The target was a CarD-like/TRCF RNAP-interacting domain-containing protein from Coriobacteriia: MYEVGQYIVHPGQGVCKVEEIVSDPVQVYMLMPVGGRHPMRISFPVASEGRLRPVLSRSEARQLIGEYDEMALEDFSCNSSALEEEHYKNEMRRGTCRDSVRIAKTFRKRIDDVRACNKKPPVVYERILKQARERSLAELAVALDVTPDDVSVMFRREMGEAEEN

The starting binder was a 121-residue nanobody (VHH): QVQLQESGGGLVQPGSSLRLSCAASGFTFDLYPMAWVRQAPGKGPEWVSSINALSGRKWYATSVKGRFSISRDNPSKTLYLQMNSLRPEDSAVYYCARQYGGKESVEADYRGQGTQVTVSS

Computed backbone of the complex, before any changes:
């Protein structure tokens, strides 16, 4: 059972803070999503807590960022853009922060490869990258007690580069 | 306030070894890449070696590769440079630096006061 003040990852909402545990008559977590412009508290049954997971520890976050350069890309592709996007959305929902970072790395490379051929990347690639990047940076930022922008800088510092990660 | 304090320099003969230390304070040491930069009299600064914060990956200038070894101890917030097979051309003030730019950059947002290394017969 998660504690008040703990950060957890909701499959749909991403990183949330447990603000309150209320019993009436069913126990629920009152969750506050992190990073929204106008976040609203959401009610989540304690009985369904198996769908939640804790945010990475500081050491796990440090390890993930340190391993990024050598991280293997995801190679799933299919002819249907809708099925491909649904595959990666499900991986982000069910998976770990590492899965989201791998997806972001994968789609950065796909976009760069398309641009290297003087073509416009598919909108779906940009959309998957945006989702994976936002989800992973938010979790890592909470884990390290920094901002998502700080996490981006940390990725660049680790690679010895000044460019955007 | 960020502070970096180097120590371990001295006067030694060619072929000798020295170990430099850098005590860091005032920032989250384990989140920043660190470097050693040296400057000989009348010359511009020269990047010597860098170490990542998270992966621990290390880089060396060609002039020192195989002879120098960079390391860090995050719990004690200390950066090290083991210098073996020292040569007269290694004589310089050695600075501990918190890196801002790329791995081979002399650019740093903070550096210490330096420790003198003199290799002379």
């Amino acid at each position: 059972m998660y504690e008040v003040g703990q950060y957890i990852v909701h499959p749909g909402q991403g990183v949330c803070k447990v603000e309150e545990i209320v019993s009436d008559p069913v126990q629920v977590y009152m969750l506050m999503p992190v990073g929204g412009r106008h976040p609203m508290r959401i009610s989540f049954p304690v009985a369904s807590e198996g769908r939640l997971r804790p945010v990475l520890s500081r050491s796990e976050a440090r390890q993930l960022i340190g391993e990024y350069d050598e991280m293997a890309l995801e190679d799933f592709s299919c002819n249907s853009s809708a099925l491909e996007e649904e595959h990666y959305k499900n991986e982000m929902r069910r998976g770990t922060c590492r899965d989201s970072v791998r997806i972001a790395k994968t789609f950065r490379k796909r976009i760069d490869d398309v641009r290297a051929c003087n073509k416009k990347p598919p909108v779906v690639y940009e959309r998957i990258l945006k989702q994976a990047r936002e989800r992973s940076l938010a979790e890592l930022a909470v884990a390290l007690d920094v901002t998502p922008d700080d996490v981006s800088v940390m990725f660049r510092r680790e690679m010895g580069e000044a460019e955007e990660n | 306030q960020v502070q970096l304090q180097e120590s371990g320099g001295g006067l030694v003969q060619p072929g000798s070894s020295l170990r430099l230390s850098c005590a860091a304070s005032g920032f989250t040491f384990d989140l920043y890449p660190m470097a050693w930069v040296r400057q000989a009299p009348g010359k511009g600064p020269e990047w010597v070696s860098s170490i990542n914060a998270l992966s621990g990956r290390k880089w060396y200038a060609t002039s020192v590769k195989g002879r120098f070894s960079i390391s860090r101890d995050n719990p004690s917030k200390t950066l090290y440079l083991q210098m073996n097979s020292l040569r007269p051309e290694d004589s310089a003030v050695y600075y501990c630096a918190r890196q801002y730019g790329g791995k081979e950059s002399v650019e740093a947002d903070y550096r210490g006061q330096g420790t003198q290394v003199t290799v002379s017969s």

The site was mostly helical and rich in charge. In the binder's CDR1, D30 formed salt bridges with target R58 and R62, L31 lay against those arginines, and Y32 and P33 rested on target R157. CDR2 gathered around target E158 and reached R62, I65, G66 and D69, while CDR3 met a target loop at G160.

Numbering is sequential along each chain, with no antibody scheme, and every swap was in the binder. All structures and binding effects here are a model's estimates, and none was measured.

### Variant 1: R57→K and K103→V

R57 had formed a salt bridge with target D69, and K103 a backbone hydrogen bond with target G160. With these swaps, affinity was predicted to increase, and the variant became the incumbent, the design on which further swaps were made.

K57 had no steady partner, but V103 kept the backbone bond, and both it and binder W59 now packed against G160. A closer fit at this loop may have helped, though neither swap was tested alone.

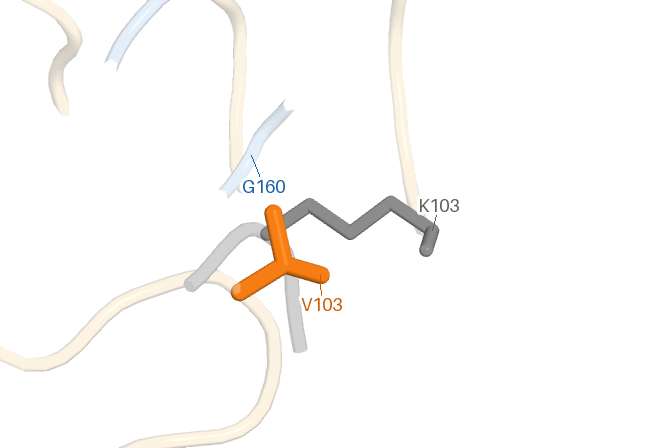
K103→V beside target G160, with the old side chain gray, the new one orange and the target blue. Each close-up shows one of several predicted models, with close polar atoms joined by dashes; the description keeps to bonds found in a majority of the models.

### Variant 2: D30→S and G101→E

D30 had paired with target R58 and R62, while G101 only grazed target A162. This pair sharply weakened predicted affinity, so the incumbent stayed.

The model could not place the binder reliably. Removing the negative charge beside the arginines was a plausible cause, but E101 could have contributed.

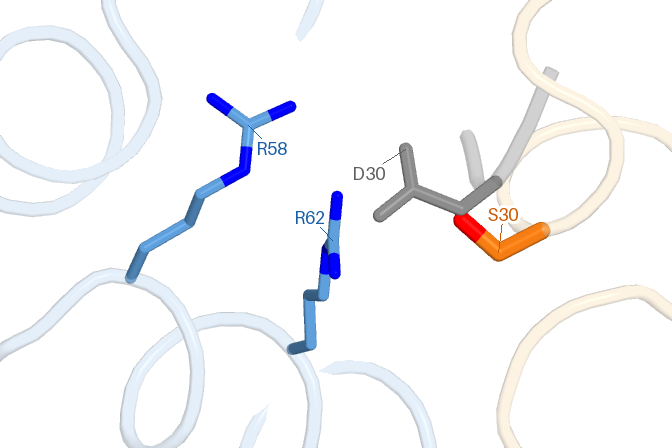
D30→S beside target R58 and R62.

### Variant 3: N52→L

N52, in CDR2, had hydrogen-bonded to the side chain and backbone of target E158. For this variant, the interface was predicted to bind better, and it became the incumbent.

L52 packed against target R157 and E158. Binder K57 gained a salt bridge to D69, while A53 lost its bond to E158 and V103 let go of G160. Leucine probably suited the nonpolar stems of the target's charged side chains.

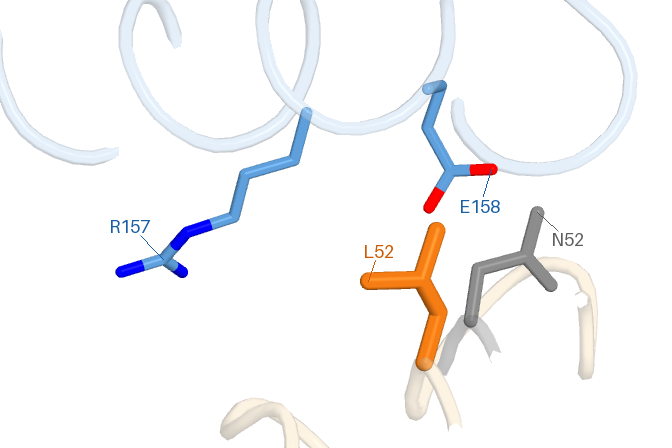
N52→L beside target R157 and E158.

### Variant 4: L31→E and S55→R

L31 had touched target R58, R62 and M154. S55 had sat against target G66 and hydrogen-bonded to E158. Against the target, these swaps made for a far worse predicted binder and were dropped.

No dependable pose emerged. Glutamate may have been a poor neighbor for methionine, and arginine may have been too large to fit against the helix.

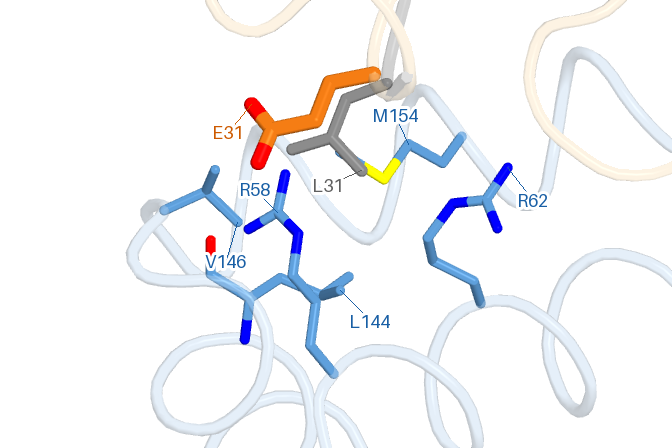
L31→E, overlaid on the earlier design's pose, with target R58, R62, L144, V146 and M154.

### Variant 5: P33→L and S55→R

P33 had rested on target R157, and S55 had contacted G66 and E158. In this mutant, modelled binding was greatly diminished, and the incumbent held.

The binder's placement was again uncertain. The shared R55 suggested crowding near target G66, although losing proline could also have reshaped CDR1.

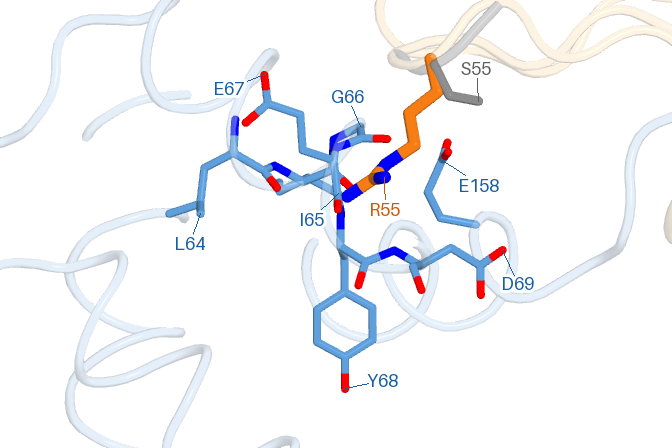
S55→R, overlaid on the earlier design's pose, with target L64 through D69 and E158.

### Variant 6: L31→T and S55→T

L31 had lain against target R58, R62 and M154, and S55 against G66 and E158. Upon these swaps, the complex was predicted to form far less readily, so neither was kept.

There was no trustworthy pose to inspect. Threonine offers less nonpolar surface than leucine and more bulk than serine, and either difference might have mattered.

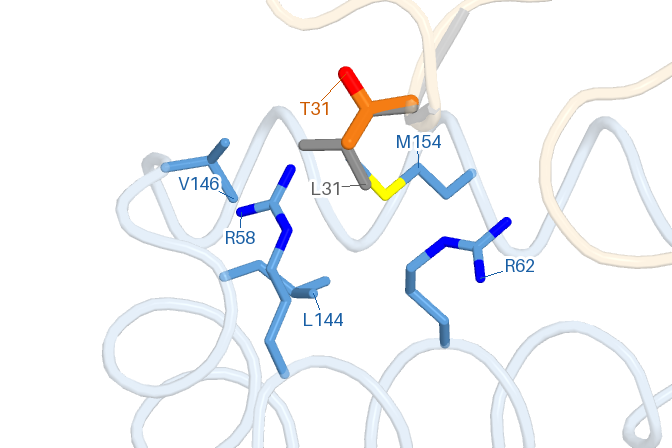
L31→T, overlaid on the earlier design's pose, with target R58, R62, L144, V146 and M154.

### Variant 7: D30→S

D30 had made salt bridges to target R58 and R62. With this swap alone, affinity was expected to fall steeply, and the incumbent stayed.

S30 managed only a hydrogen bond to R62. The pose shifted, with binder L31 and A53 losing R62 while A53 gained E158 and Y100 gained E163. A neutral hydroxyl apparently could not replace the charge pairing.

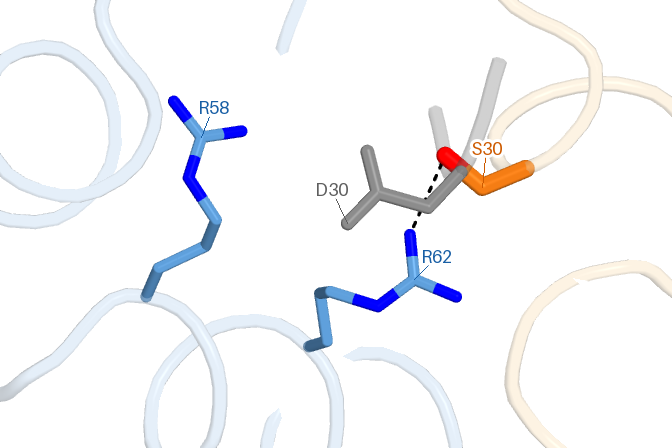
D30→S beside target R58 and R62.

### Variant 8: T28→P and L31→I

In CDR1, T28 had brushed target R58, and L31 had touched R58, R62 and M154. This pair improved predicted affinity and was carried forward.

P28 still hardly met R58. I31 kept R62 and M154, lost R58 and added a backbone hydrogen bond to target R157. That bond or a loop stiffened by proline might explain the gain.

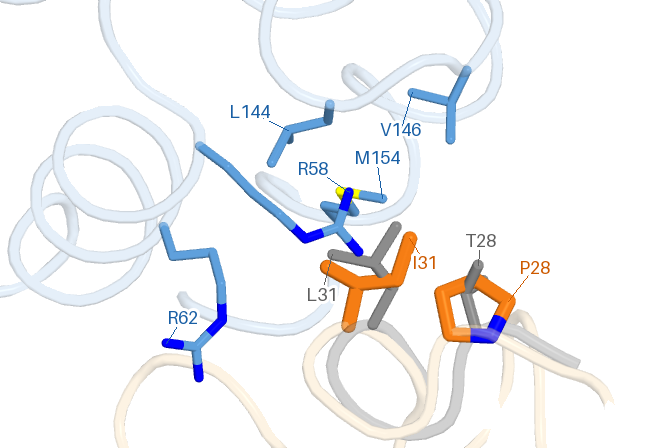
L31→I and T28→P with target R58, R62, L144, V146 and M154.

### Variant 9: D30→W and K57→N

D30 had paired with target R58 and R62. K57 by now formed a salt bridge with target D69, touched A162 and bonded to the backbones of E158 and G160. For this variant, the modelled interface bound far worse, and it was set aside.

The model found no convincing arrangement, plausibly because both swaps removed charges that complemented the target.

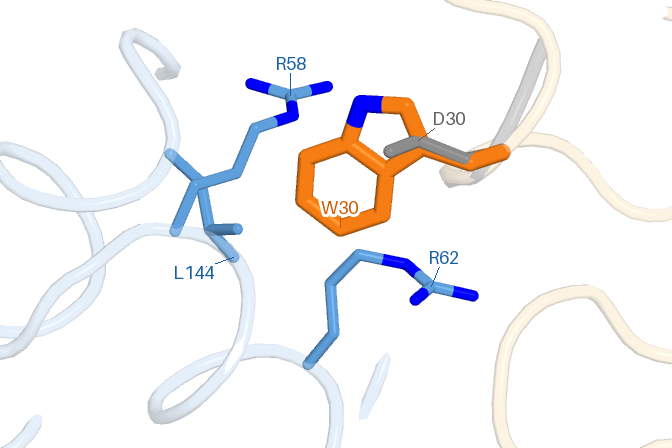
D30→W, overlaid on the earlier design's pose, with target R58, R62 and L144.

### Variant 10: P33→L and L52→K

Both old residues had leaned on target R157, and L52 also on E158. These swaps made for a much poorer binder in the prediction, leaving the incumbent in place.

The pose was unresolved. Lysine may have been repelled by R157, or leucine may have fitted badly in proline's place.

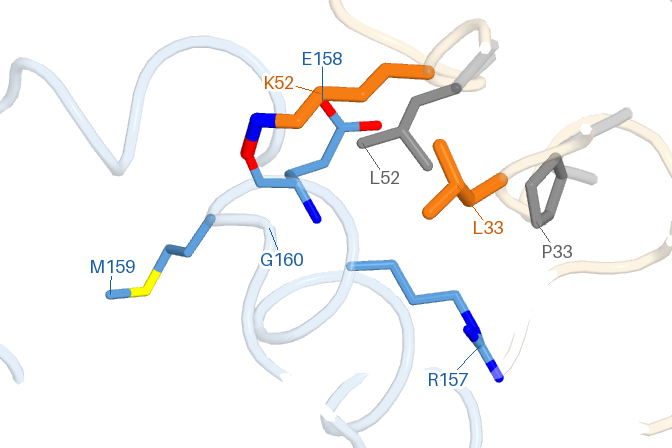
L52→K and P33→L with target R157, E158, M159 and G160.

### Variant 11: L54→Q, W59→H and V103→W

L54 had packed against target R62, I65 and M154. W59 had covered target G160 through A162, and V103 had skimmed R157. The mutant's computed binding was greatly diminished, and it was dropped.

No reliable complex emerged. Loss of hydrophobic surface in CDR2 was one possible reason, and added bulk in CDR3 another.

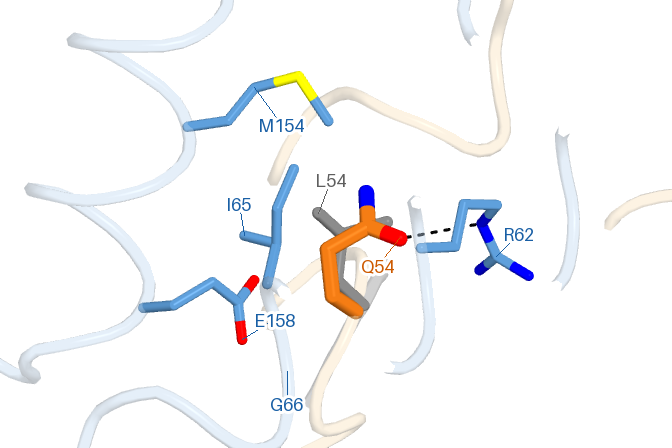
L54→Q with target R62, I65, G66, M154 and E158.

### Variant 12: L52→N

L52 had rested against target R157 and E158. Upon this reversion, the complex was predicted to form much less readily, so leucine stayed.

N52 recovered its hydrogen bonds to E158, and the backbones of binder L54 and S55 bonded there too. However, the pose moved, breaking bonds from binder I31, K57 and Y100 to target R157, E158 and D150, respectively. As in variant 3, nonpolar packing here seemed worth more than hydrogen bonding.

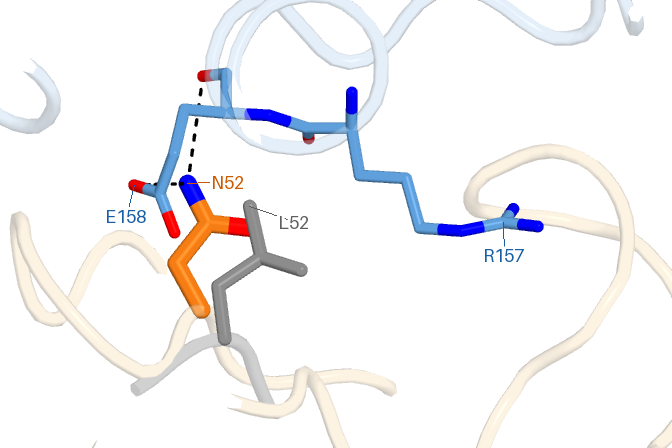
L52→N beside target R157 and E158.

### Variant 13: I31→L, L54→F and Y100→T

I31 had contacted target R62, M154 and R157, and L54 had touched R62, I65 and M154. In CDR3, Y100 had engaged target D150, V153 and R157. With these swaps, affinity was expected to rise, making this the incumbent.

In a shifted pose, F54 kept leucine's partners and added packing and a backbone bond to target E158. L31 packed only on M154, while T100 lay against target E163, bonding backbone to backbone. The aromatic ring may have filled its patch better, but no single swap could be credited.

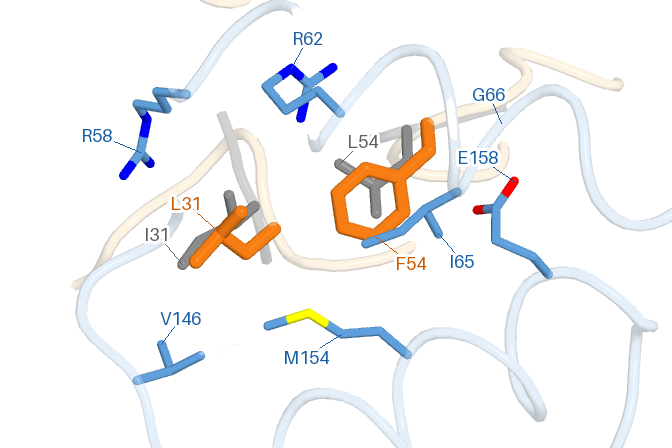
L54→F and I31→L with target R58, R62, I65, G66, V146, M154 and E158.

### Variant 14: D30→Y, F54→K and K57→A

D30 had paired with target R58 and R62, and K57 with D69 and E70. F54 had covered target R62, I65, M154 and E158. This combination severely weakened predicted affinity and was discarded.

The model could not settle on a pose, probably because the swaps removed salt bridges and put a charge against a partly hydrophobic patch.

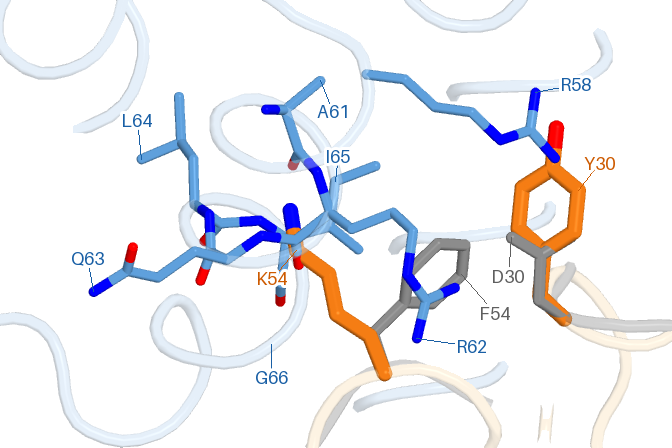
F54→K and D30→Y, overlaid on the earlier design's pose, with target R58 and A61 through G66.

### Variant 15: P33→W and F54→L

P33 had touched target R157, and F54 had touched R62, I65, M154 and E158. For this variant, the interface was computed to bind far worse, and the incumbent stayed.

W33 still met R157, but the binder shifted. L54 lacked the M154 contact, and binder Y32, A53 and K57 lost their links to R157, E158 and E70, respectively. Since earlier incumbents carried L54, tryptophan's bulk was the likelier cause, though it was not isolated.

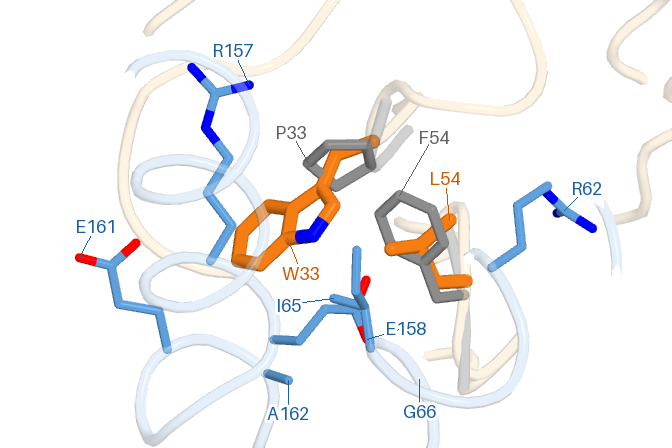
F54→L and P33→W with target R62, I65, G66, R157, E158, E161 and A162.

### What the predictions favored

Variant 13 was the best overall, predicted to bind far better than the start. It carried T28→P, N52→L, L54→F, R57→K, Y100→T and K103→V.

Its sequence was: QVQLQESGGGLVQPGSSLRLSCAASGFPFDLYPMAWVRQAPGKGPEWVSSILAFSGKKWYATSVKGRFSISRDNPSKTLYLQMNSLRPEDSAVYYCARQTGGVESVEADYRGQGTQVTVSS

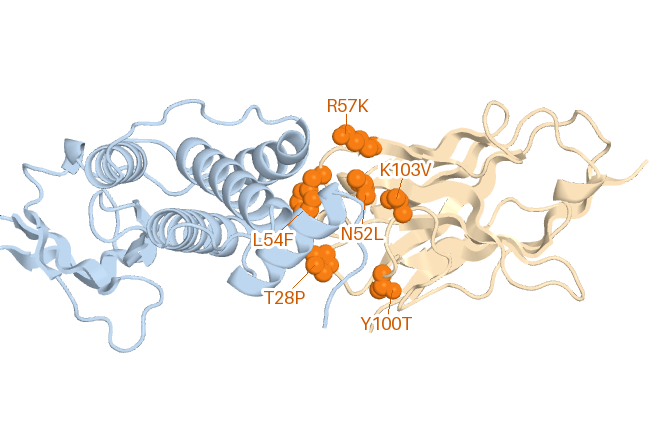
The final complex, with the target pale blue, the binder pale orange and side chains that differ from the start as orange spheres.

The clearest predicted preferences, each backed by single swaps, were aspartate at binder position 30 facing target R58 and R62, and leucine over asparagine at 52 beside target E158.

Combined swaps gave softer support for leucine or isoleucine at 31 against target M154, proline at 33 against R157, and a large hydrophobic residue at 54 over I65 and M154. They also favored a small serine at 55 beside target G66 and a positive residue at 57 near D69 and E70. In CDR3, T100 and V103 held the target loop through backbone bonds.

The predictions argued against removing the charge at 30 and, less certainly, against adding bulk at 33 or 55 or putting polar side chains at 31 or 54.